# Side-chain replacements in a minibinder for Bacillales RNA polymerase

Target, RNA polymerase from Bacillales (possibly a single domain): MEKTVMRAIEGNEKAFRQLLYQHEAQMYRMAYIYVQHEQDALDVVQESALKAHQKLTTLQAPAHFTTWLTRIVINTAHDFLRKRGRMTYVDYDDLPEPVHIEEPTQLILADVLRVLSPQEKDVIILRFYYDYTISQTAEMLRLKLGTTKTILYRALQKLRNEMEASE

Starting binder, 67 residues: MKKKDIKEIKKLIEIIEQGGDEDDPKVIEAVKELSKLIKKLINDPDFKKRIDELDELIGQIFPQSKN

Modelled complex:
């Protein structure tokens, strides 16, 4: 595993592909939580793979590969959401909008997560989907522990309020 | 989400908010249960199809050989 990472760093394309195949399920699941649309999640994973390939020489320790890749996926998902949020600035005459995400037949947790800010979403996903401690979450996001706790409790309050409103 | 899932998530969030500390056994258990519910409730029903599409995308991005 670390040997495969080292070979990929050295420019071995087969080794890099192998690493992507080993992590593709994790990358897709994470992207899907953020963008809540299958094709958009595939686009995020594709861009993340390209960014990971370009940045692979910046990886300081092979043992950190999964954490390092996770940061790339999170940042790529954020960039995707920012671009999608700015779609209202596109000239309507040039492109029909891809008509968006169809509403589910019932409330799903992914829709409830949409009320969270990007940081709030990051904290919830890392804490509860990937089982990071609050301290590990703070380190992943390069935030102070106190700030991360504040974001967590604000996110939890928003989730609880949203669930009460949808009853 | 079913009404019982909504009630359980709200209950777990309240326990976590009132406990306030990661070391409280009630908070630890509530975090574990909330994690199980979140993982169960966030799911793509066509996940295998998407992984198959990813296999193709990765092969296109990083092809084995030319010609």
């Amino acid at each position: 595993m670390e040997k495969t990472v080292m070979r990929a760093i050295e420019g071995n394309e087969k080794a890099f592909r192998q690493l992507l195949y080993q992590h593709e399920a994790q990358m897709y699941r994470m992207a899907y939580i953020y963008v809540q649309h299958e094709q958009d999640a595939l686009d995020v994973v594709q861009e993340s793979a390209l960014k990971a390939h370009q940045k692979l020489t910046t990886l300081q320790a092979p043992a950190h590969f999964t954490t390092w890749l996770t940061r790339i996926v999170i940042n790529t998902a954020h960039d995707f959401l920012r671009k999608r949020g700015r779609m209202t600035y596109v000239d309507y005459d040039d492109l029909p909008e891809p008509v968006h995400i169809e509403e589910p037949t019932q409330l799903i947790l992914a829709d409830v997560l949409r009320v969270l800010s990007p940081q709030e979403k990051d904290v919830i996903i890392l804490r509860f989907y990937y089982d990071y401690t609050i301290s590990q979450t703070a380190e992943m996001l390069r935030l102070k522990l106190g700030t991360t706790k504040t974001i967590l409790y604000r996110a939890l309050q928003k989730l609880r309020n949203e669930m009460e409103a949808s009853e | 989400m079913k009404k019982k899932d909504i009630k359980e998530i709200k209950k777990l969030i309240e326990i976590i908010e009132q406990g306030g500390d990661e070391d409280d056994p009630k908070v630890i258990e509530a975090v574990k249960e909330l994690s199980k519910l979140i993982k169960k409730l966030i799911n793509d029903p066509d996940f295998k199809k998407r992984i198959d599409e990813l296999d193709e995308l990765i092969g296109q991005i990083f092809p084995q050989s030319k010609n």

The binder had three helices. Helix 1 lay against target L156, R160 and M163, helix 2 covered target L109, F128 and Y129, and helix 3 ran along target Y21, E24, Y28 and V45. All structures and binding effects were computed, and none was tested experimentally. Each candidate was compared with the parent sequence, the best design up to that point.

## Around target M163 and E24

The first candidate carried I6Q, replacing a helix 1 isoleucine that touched target M163 and E167. Predicted affinity was left about as it was, and the parent sequence stayed. Q6 kept the M163 contact, which may have been enough here.

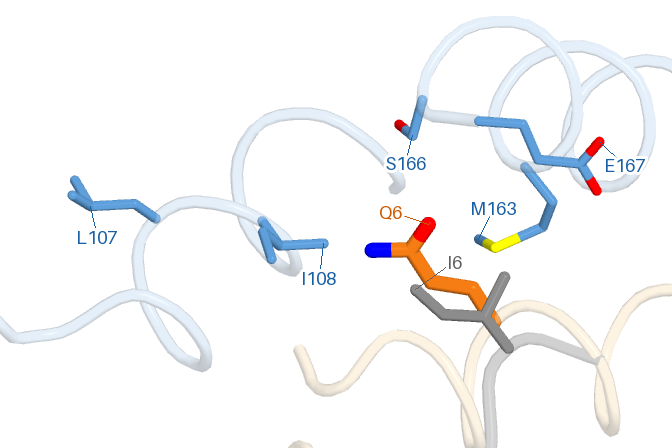
I6Q near target M163 and E167, with the old side chain gray, the new one orange and target residues blue. Each close-up shows one of several predicted models, with close polar atoms joined by dashes; only those that persist from model to model count as bonds in the text.

Next came I9F, D21N, V31L and D55E. Binder I9 had touched target M163, V31 target F128, and D55 target Y21, while D21 had no steady partner. Relative to the parent sequence, predicted affinity was lowered. F9 additionally reached target L109 and L159, but binder I16 lost target F128, and E55 pressed against target E24. Crowding or charge repulsion could have contributed.

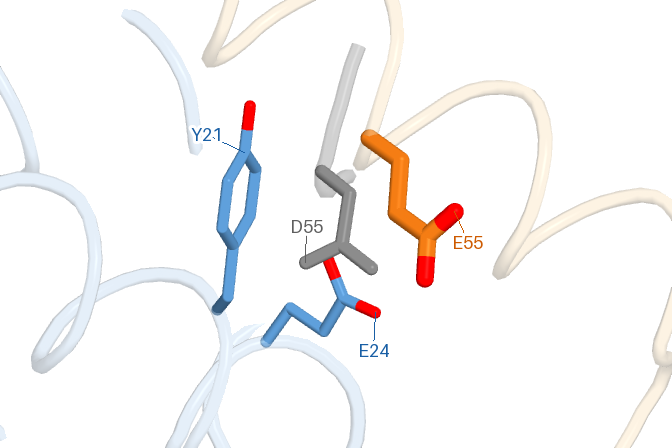
D55E beside target Y21 and E24.

I9V was combined with E53K, L54W and F62H. In helix 3, E53 had grazed target L42, and L54 sat among target E24, Y28, L42 and V45. Just beyond, F62 nestled against target F16, R17, L20, A49 and H53. The set was predicted to impair binding severely. K53 formed a salt bridge with target E38, but W54 lost target Y28 and L42, and H62 kept only target R17, suggesting disrupted packing.

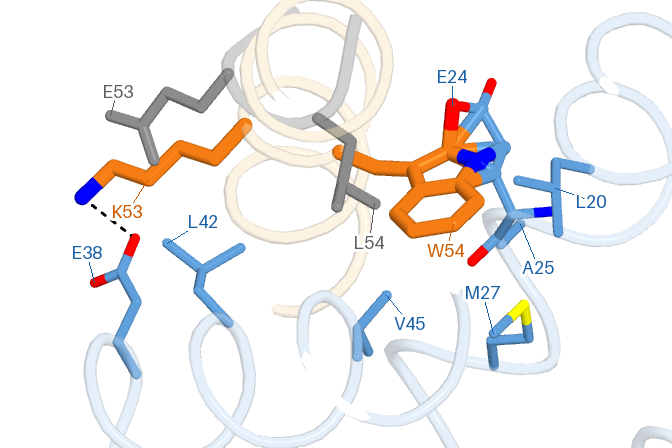
L54W and E53K among target E24, M27, E38, L42 and V45.

I9W alone enlarged the side chain facing target M163. With this replacement, the binder was expected to bind far worse. W9 added target V112, while binder M1 lost target L109. The indole was likely too bulky to fit without disturbing its neighbors.

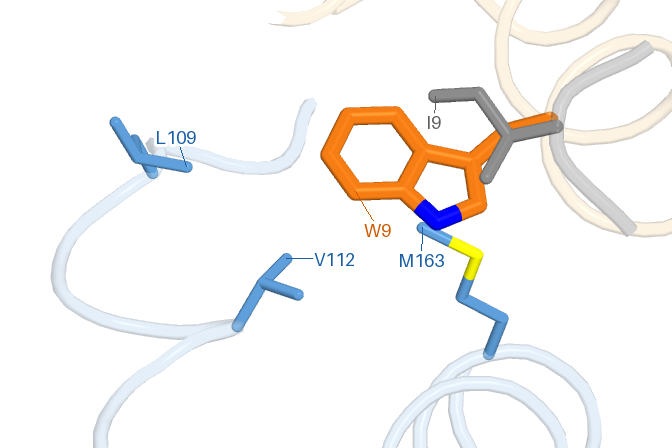
I9W with target L109, V112 and M163.

## The binder's tail and target R17

E17N, F47A, F62L and Q64D came together. Binder E17 had formed a salt bridge with target R160, F47 lay on target A25, Y28 and R29, and both tail positions were near target R17. This variant was modeled as binding about as strongly as the parent sequence and was not kept. A47 had no stable contact, while L62 retained target F16, R17 and H53. Binder E14 took over the R160 bridge, perhaps offsetting the losses.

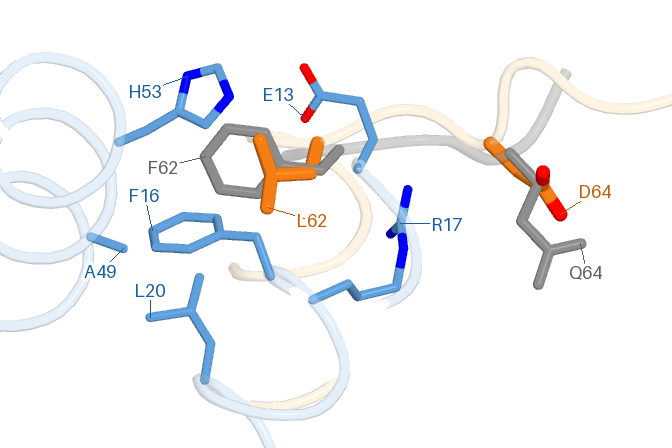
F62L and Q64D near target F16, R17 and H53.

Q64D was then tried alone, where glutamine had only brushed target R17. It left modeled affinity essentially unchanged and was set aside. D64 did form a salt bridge with R17, but exposed ion pairs often barely repay the cost of shedding water.

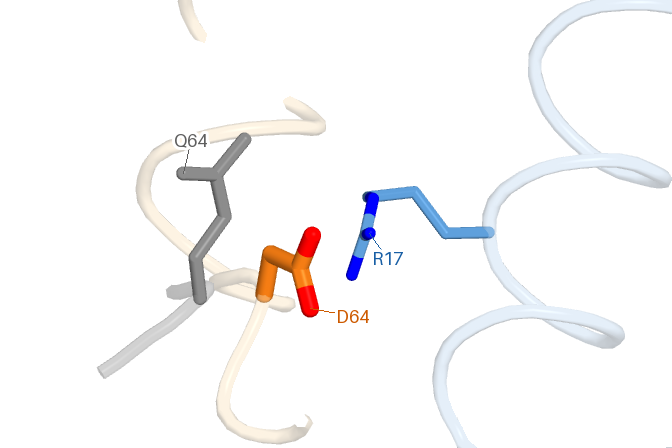
Q64D beside target R17.

## Target F128, Y129 and the flanking surfaces

S35T altered a helix 2 serine that hydrogen-bonded to target D131 and the backbone of target F128. Computed affinity fell below that of the parent sequence. T35 kept the backbone bond but lost D131, and binder K39 lost its salt bridge to the same aspartate. The extra methyl group apparently upset a closely fitted polar network.

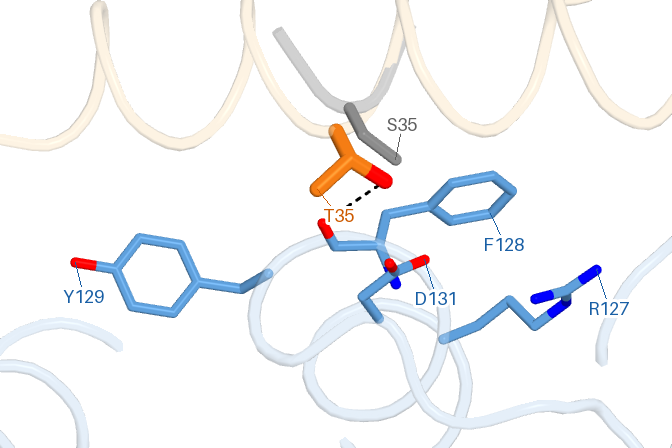
S35T with target F128, Y129 and D131.

E17L, E22V, F47L and D55G changed residues that had contacted target R160, I134, Y28 and Y21, respectively. Together they were predicted to impair binding. L17 settled against target Y153, L156 and Q157, but V22 lacked the glutamate's hydrogen bond to the target I134 backbone, and binder I16 lost target F128. The new nonpolar contacts may not have covered those losses.

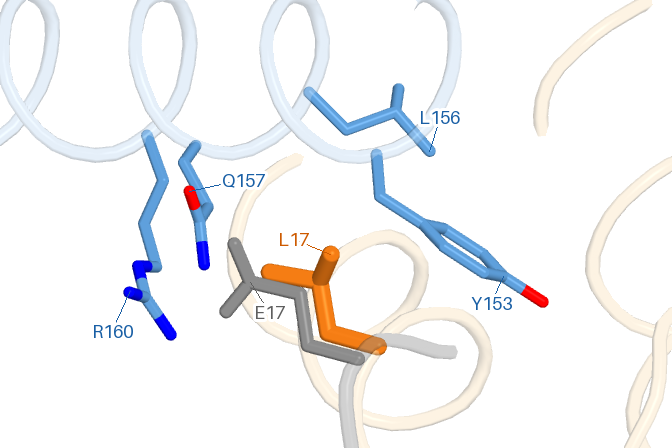
E17L among target Y153, L156, Q157 and R160.

S35W was accompanied by D44E, E53I and D55Y. Besides the serine's bonds, these positions had supplied a hydrogen bond from D44 to target Y28 and contacts with target L42 and Y21. With these replacements, predicted binding was far worse. No reliable pose emerged. Given S35T, crowding by tryptophan was a plausible but unisolated cause.

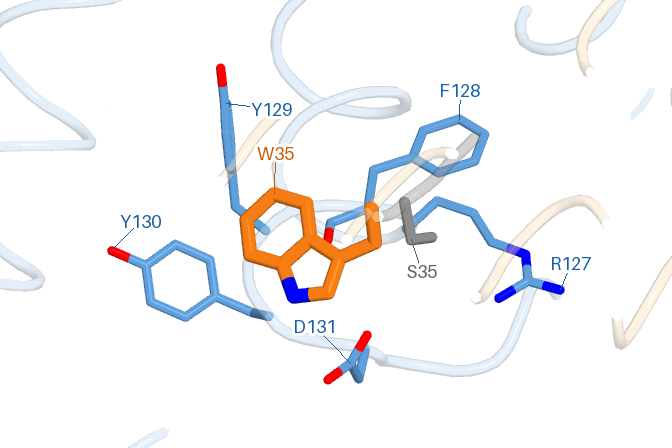
S35W near target F128, Y129 and D131.

The next candidate carried E17I, K39F, E53R and I58V. Binder E17 and K39 had paired with target R160 and D131, E53 lay near target L42, and I58 rested on target R17, L20, Y21 and E24. The variant was expected to bind much less strongly. Its placement was uncertain, so the cost of removing salt bridges and shortening I58 could only be guessed.

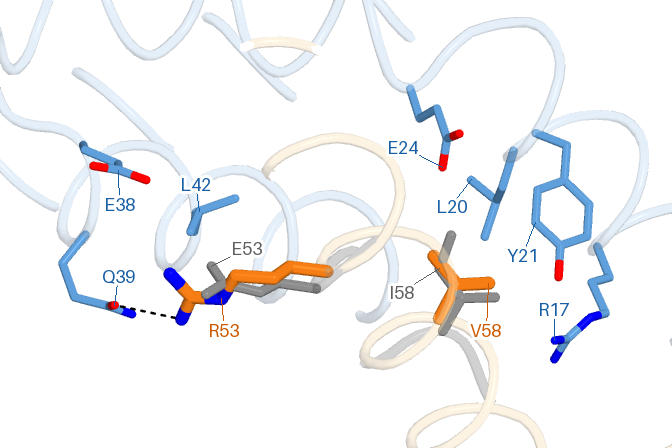
I58V and E53R with target L20, Y21, E38 and L42.

K10N, K39L, I42M and L54F followed. The lysines had bridged to target E167 and D131, I42 touched target I33 and L109, and L54 faced target Y28 and V45. The combination sharply weakened predicted affinity. The complex could not be modeled with confidence, leaving lost charge pairs and excess bulk as possible explanations.

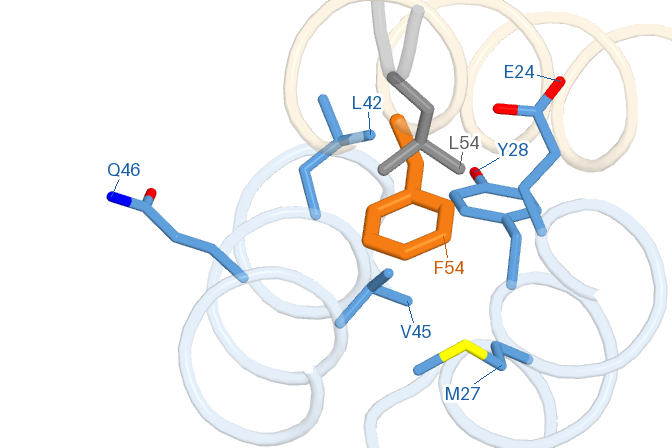
L54F near target E24, Y28, L42 and V45, with the variant laid onto the parent's pose.

E22Q, L34R, R50A and D55L replaced residues touching target I134, F128, E38 and Y21, respectively. Predicted affinity was greatly lowered, so the starting binder remained the parent sequence. There was no trustworthy pose to inspect, although placing arginine's charge in the nonpolar contact with target F128 would likely be costly.

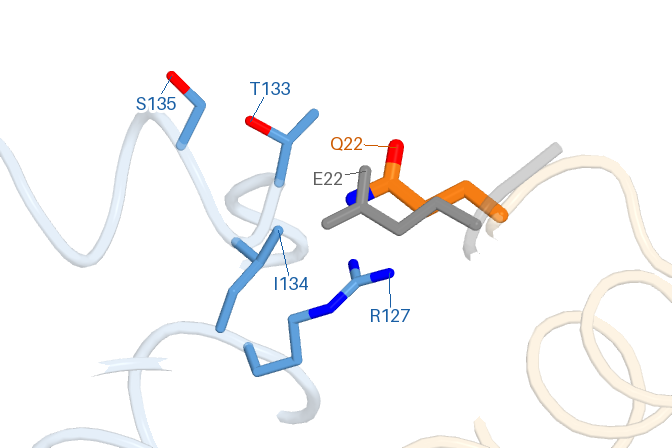
E22Q near target T133, I134 and S135, with the variant superimposed on the parent's pose.

## From target M163 to the Y28 and R29 surface

I6Q returned with N43D, K49E and Q60K. Binder I6 had touched target M163 and E167, N43 skimmed target R29 and Y32, and K49 and Q60 had no steady partners. This candidate was predicted to bind better and became the parent sequence. D43 hydrogen-bonded to target Y129 and made a backbone hydrogen bond with target R29. Since I6Q alone had been neutral, D43 was a plausible contributor, though E49 and K60 could have acted without touching the target.

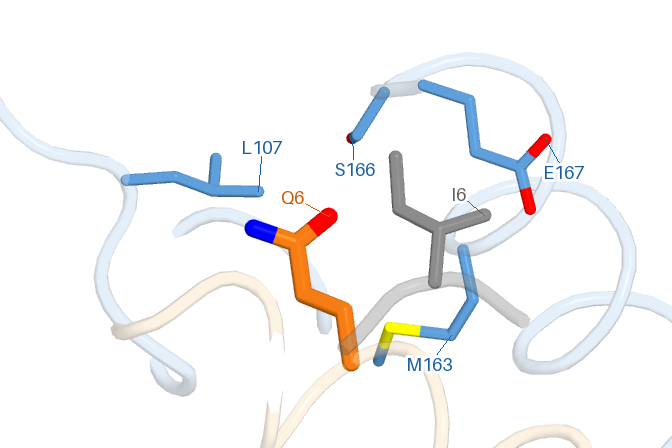
I6Q with target M163, S166 and E167.

On this background came K2A, Q6N, I16V and I42L. Binder K2 had been free of stable contacts, Q6 touched target M163, I16 grazed target Y153 and L156, and I42 met target I33, L109 and Y129. With these changes, the binder was expected to bind far worse. N6 scarcely reached M163, binder L42 traded target Y129 for L113, and binder D43 exchanged its backbone bond with target R29 for a salt bridge. Several small shifts in fit may have added up.

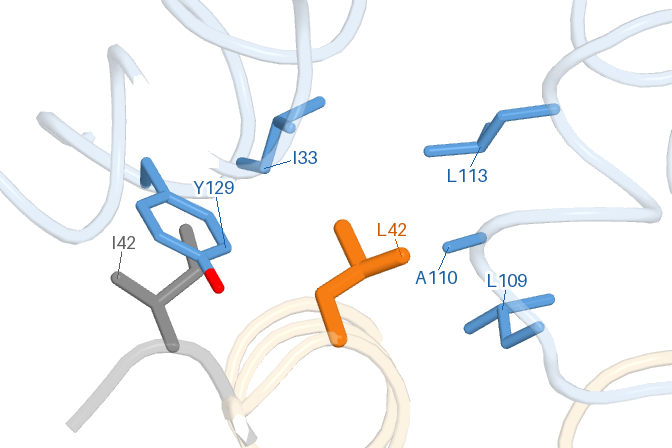
I42L among target I33, L109, L113 and Y129, with the old binder laid onto the new pose.

E14I, D44S, F47G and I61E were made together. Binder E14 had touched target R160, D44 and F47 met target R29, and I61 lay on target Q46 and L50. The variant was predicted to bind about as strongly and was not carried forward. G47 lost the ring's contacts, but E61 hydrogen-bonded to target Q46 and binder K48 paired with target D111, possibly compensating.

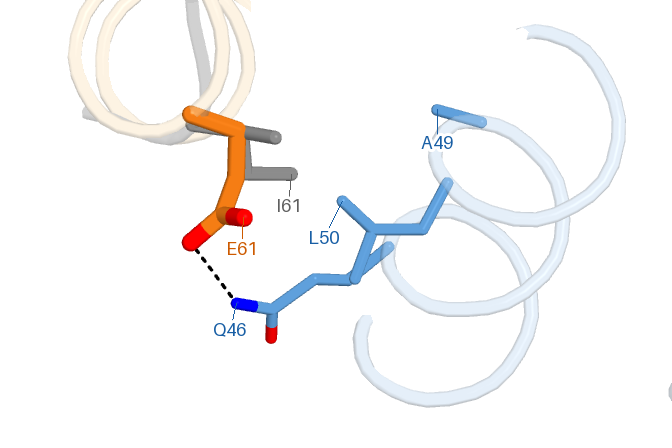
I61E beside target Q46, A49 and L50.

L54V shortened the helix 3 leucine lying among target E24, Y28, L42 and V45. It improved predicted affinity and was kept. V54 retained all but L42, and binder D55 now rested against target E24. The smaller side chain may have let the helix seat more closely, consistent with the poor showing of the candidates containing L54W or L54F.

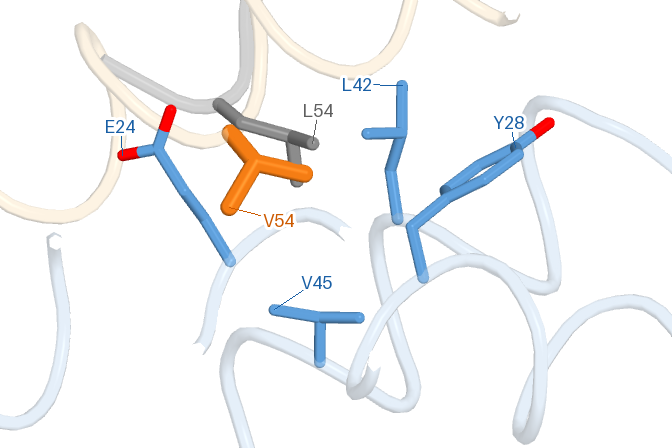
L54V among target E24, Y28, L42 and V45.

## The whole interface

The best design carried I6Q, N43D, K49E, L54V and Q60K and was predicted to bind far better than the starting binder.

Final sequence: MKKKDQKEIKKLIEIIEQGGDEDDPKVIEAVKELSKLIKKLIDDPDFKERIDEVDELIGKIFPQSKN

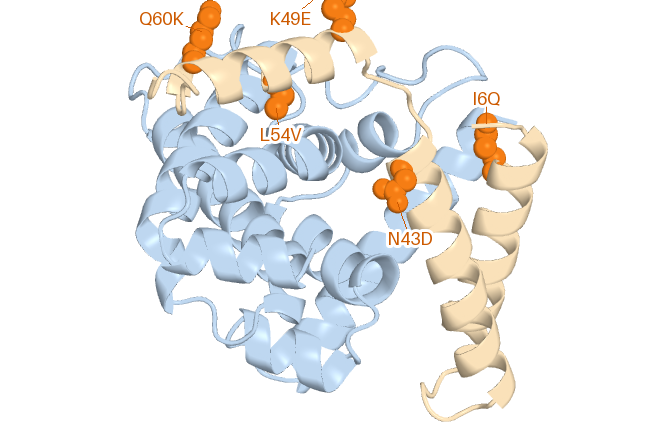
The final complex, with the target pale blue, the binder pale orange and side chains that differ from the start as orange spheres.

The predictions favored a closely fitted nonpolar face: binder I9 and I13 against the target helix bearing L156 and M163, binder V31, L34, I38 and I42 around target L109, F128 and Y129, and binder I58 and F62 near target L20. Single replacements gave the clearest preferences, for isoleucine over tryptophan at binder position 9, serine over threonine at 35, and valine over leucine at 54. The favored polar contacts joined binder S35 and K39 to target D131, and binder D43 to target R29 and Y129, although K39 and D43 were never tested alone.

Binder positions 6 and 64 tolerated glutamine and aspartate, respectively, and position 47 could lose its ring in some combinations. The models argued against added bulk at 9 and 35 and, less directly, against aromatics at 54, a charge at 34 or the loss of lysine at 39.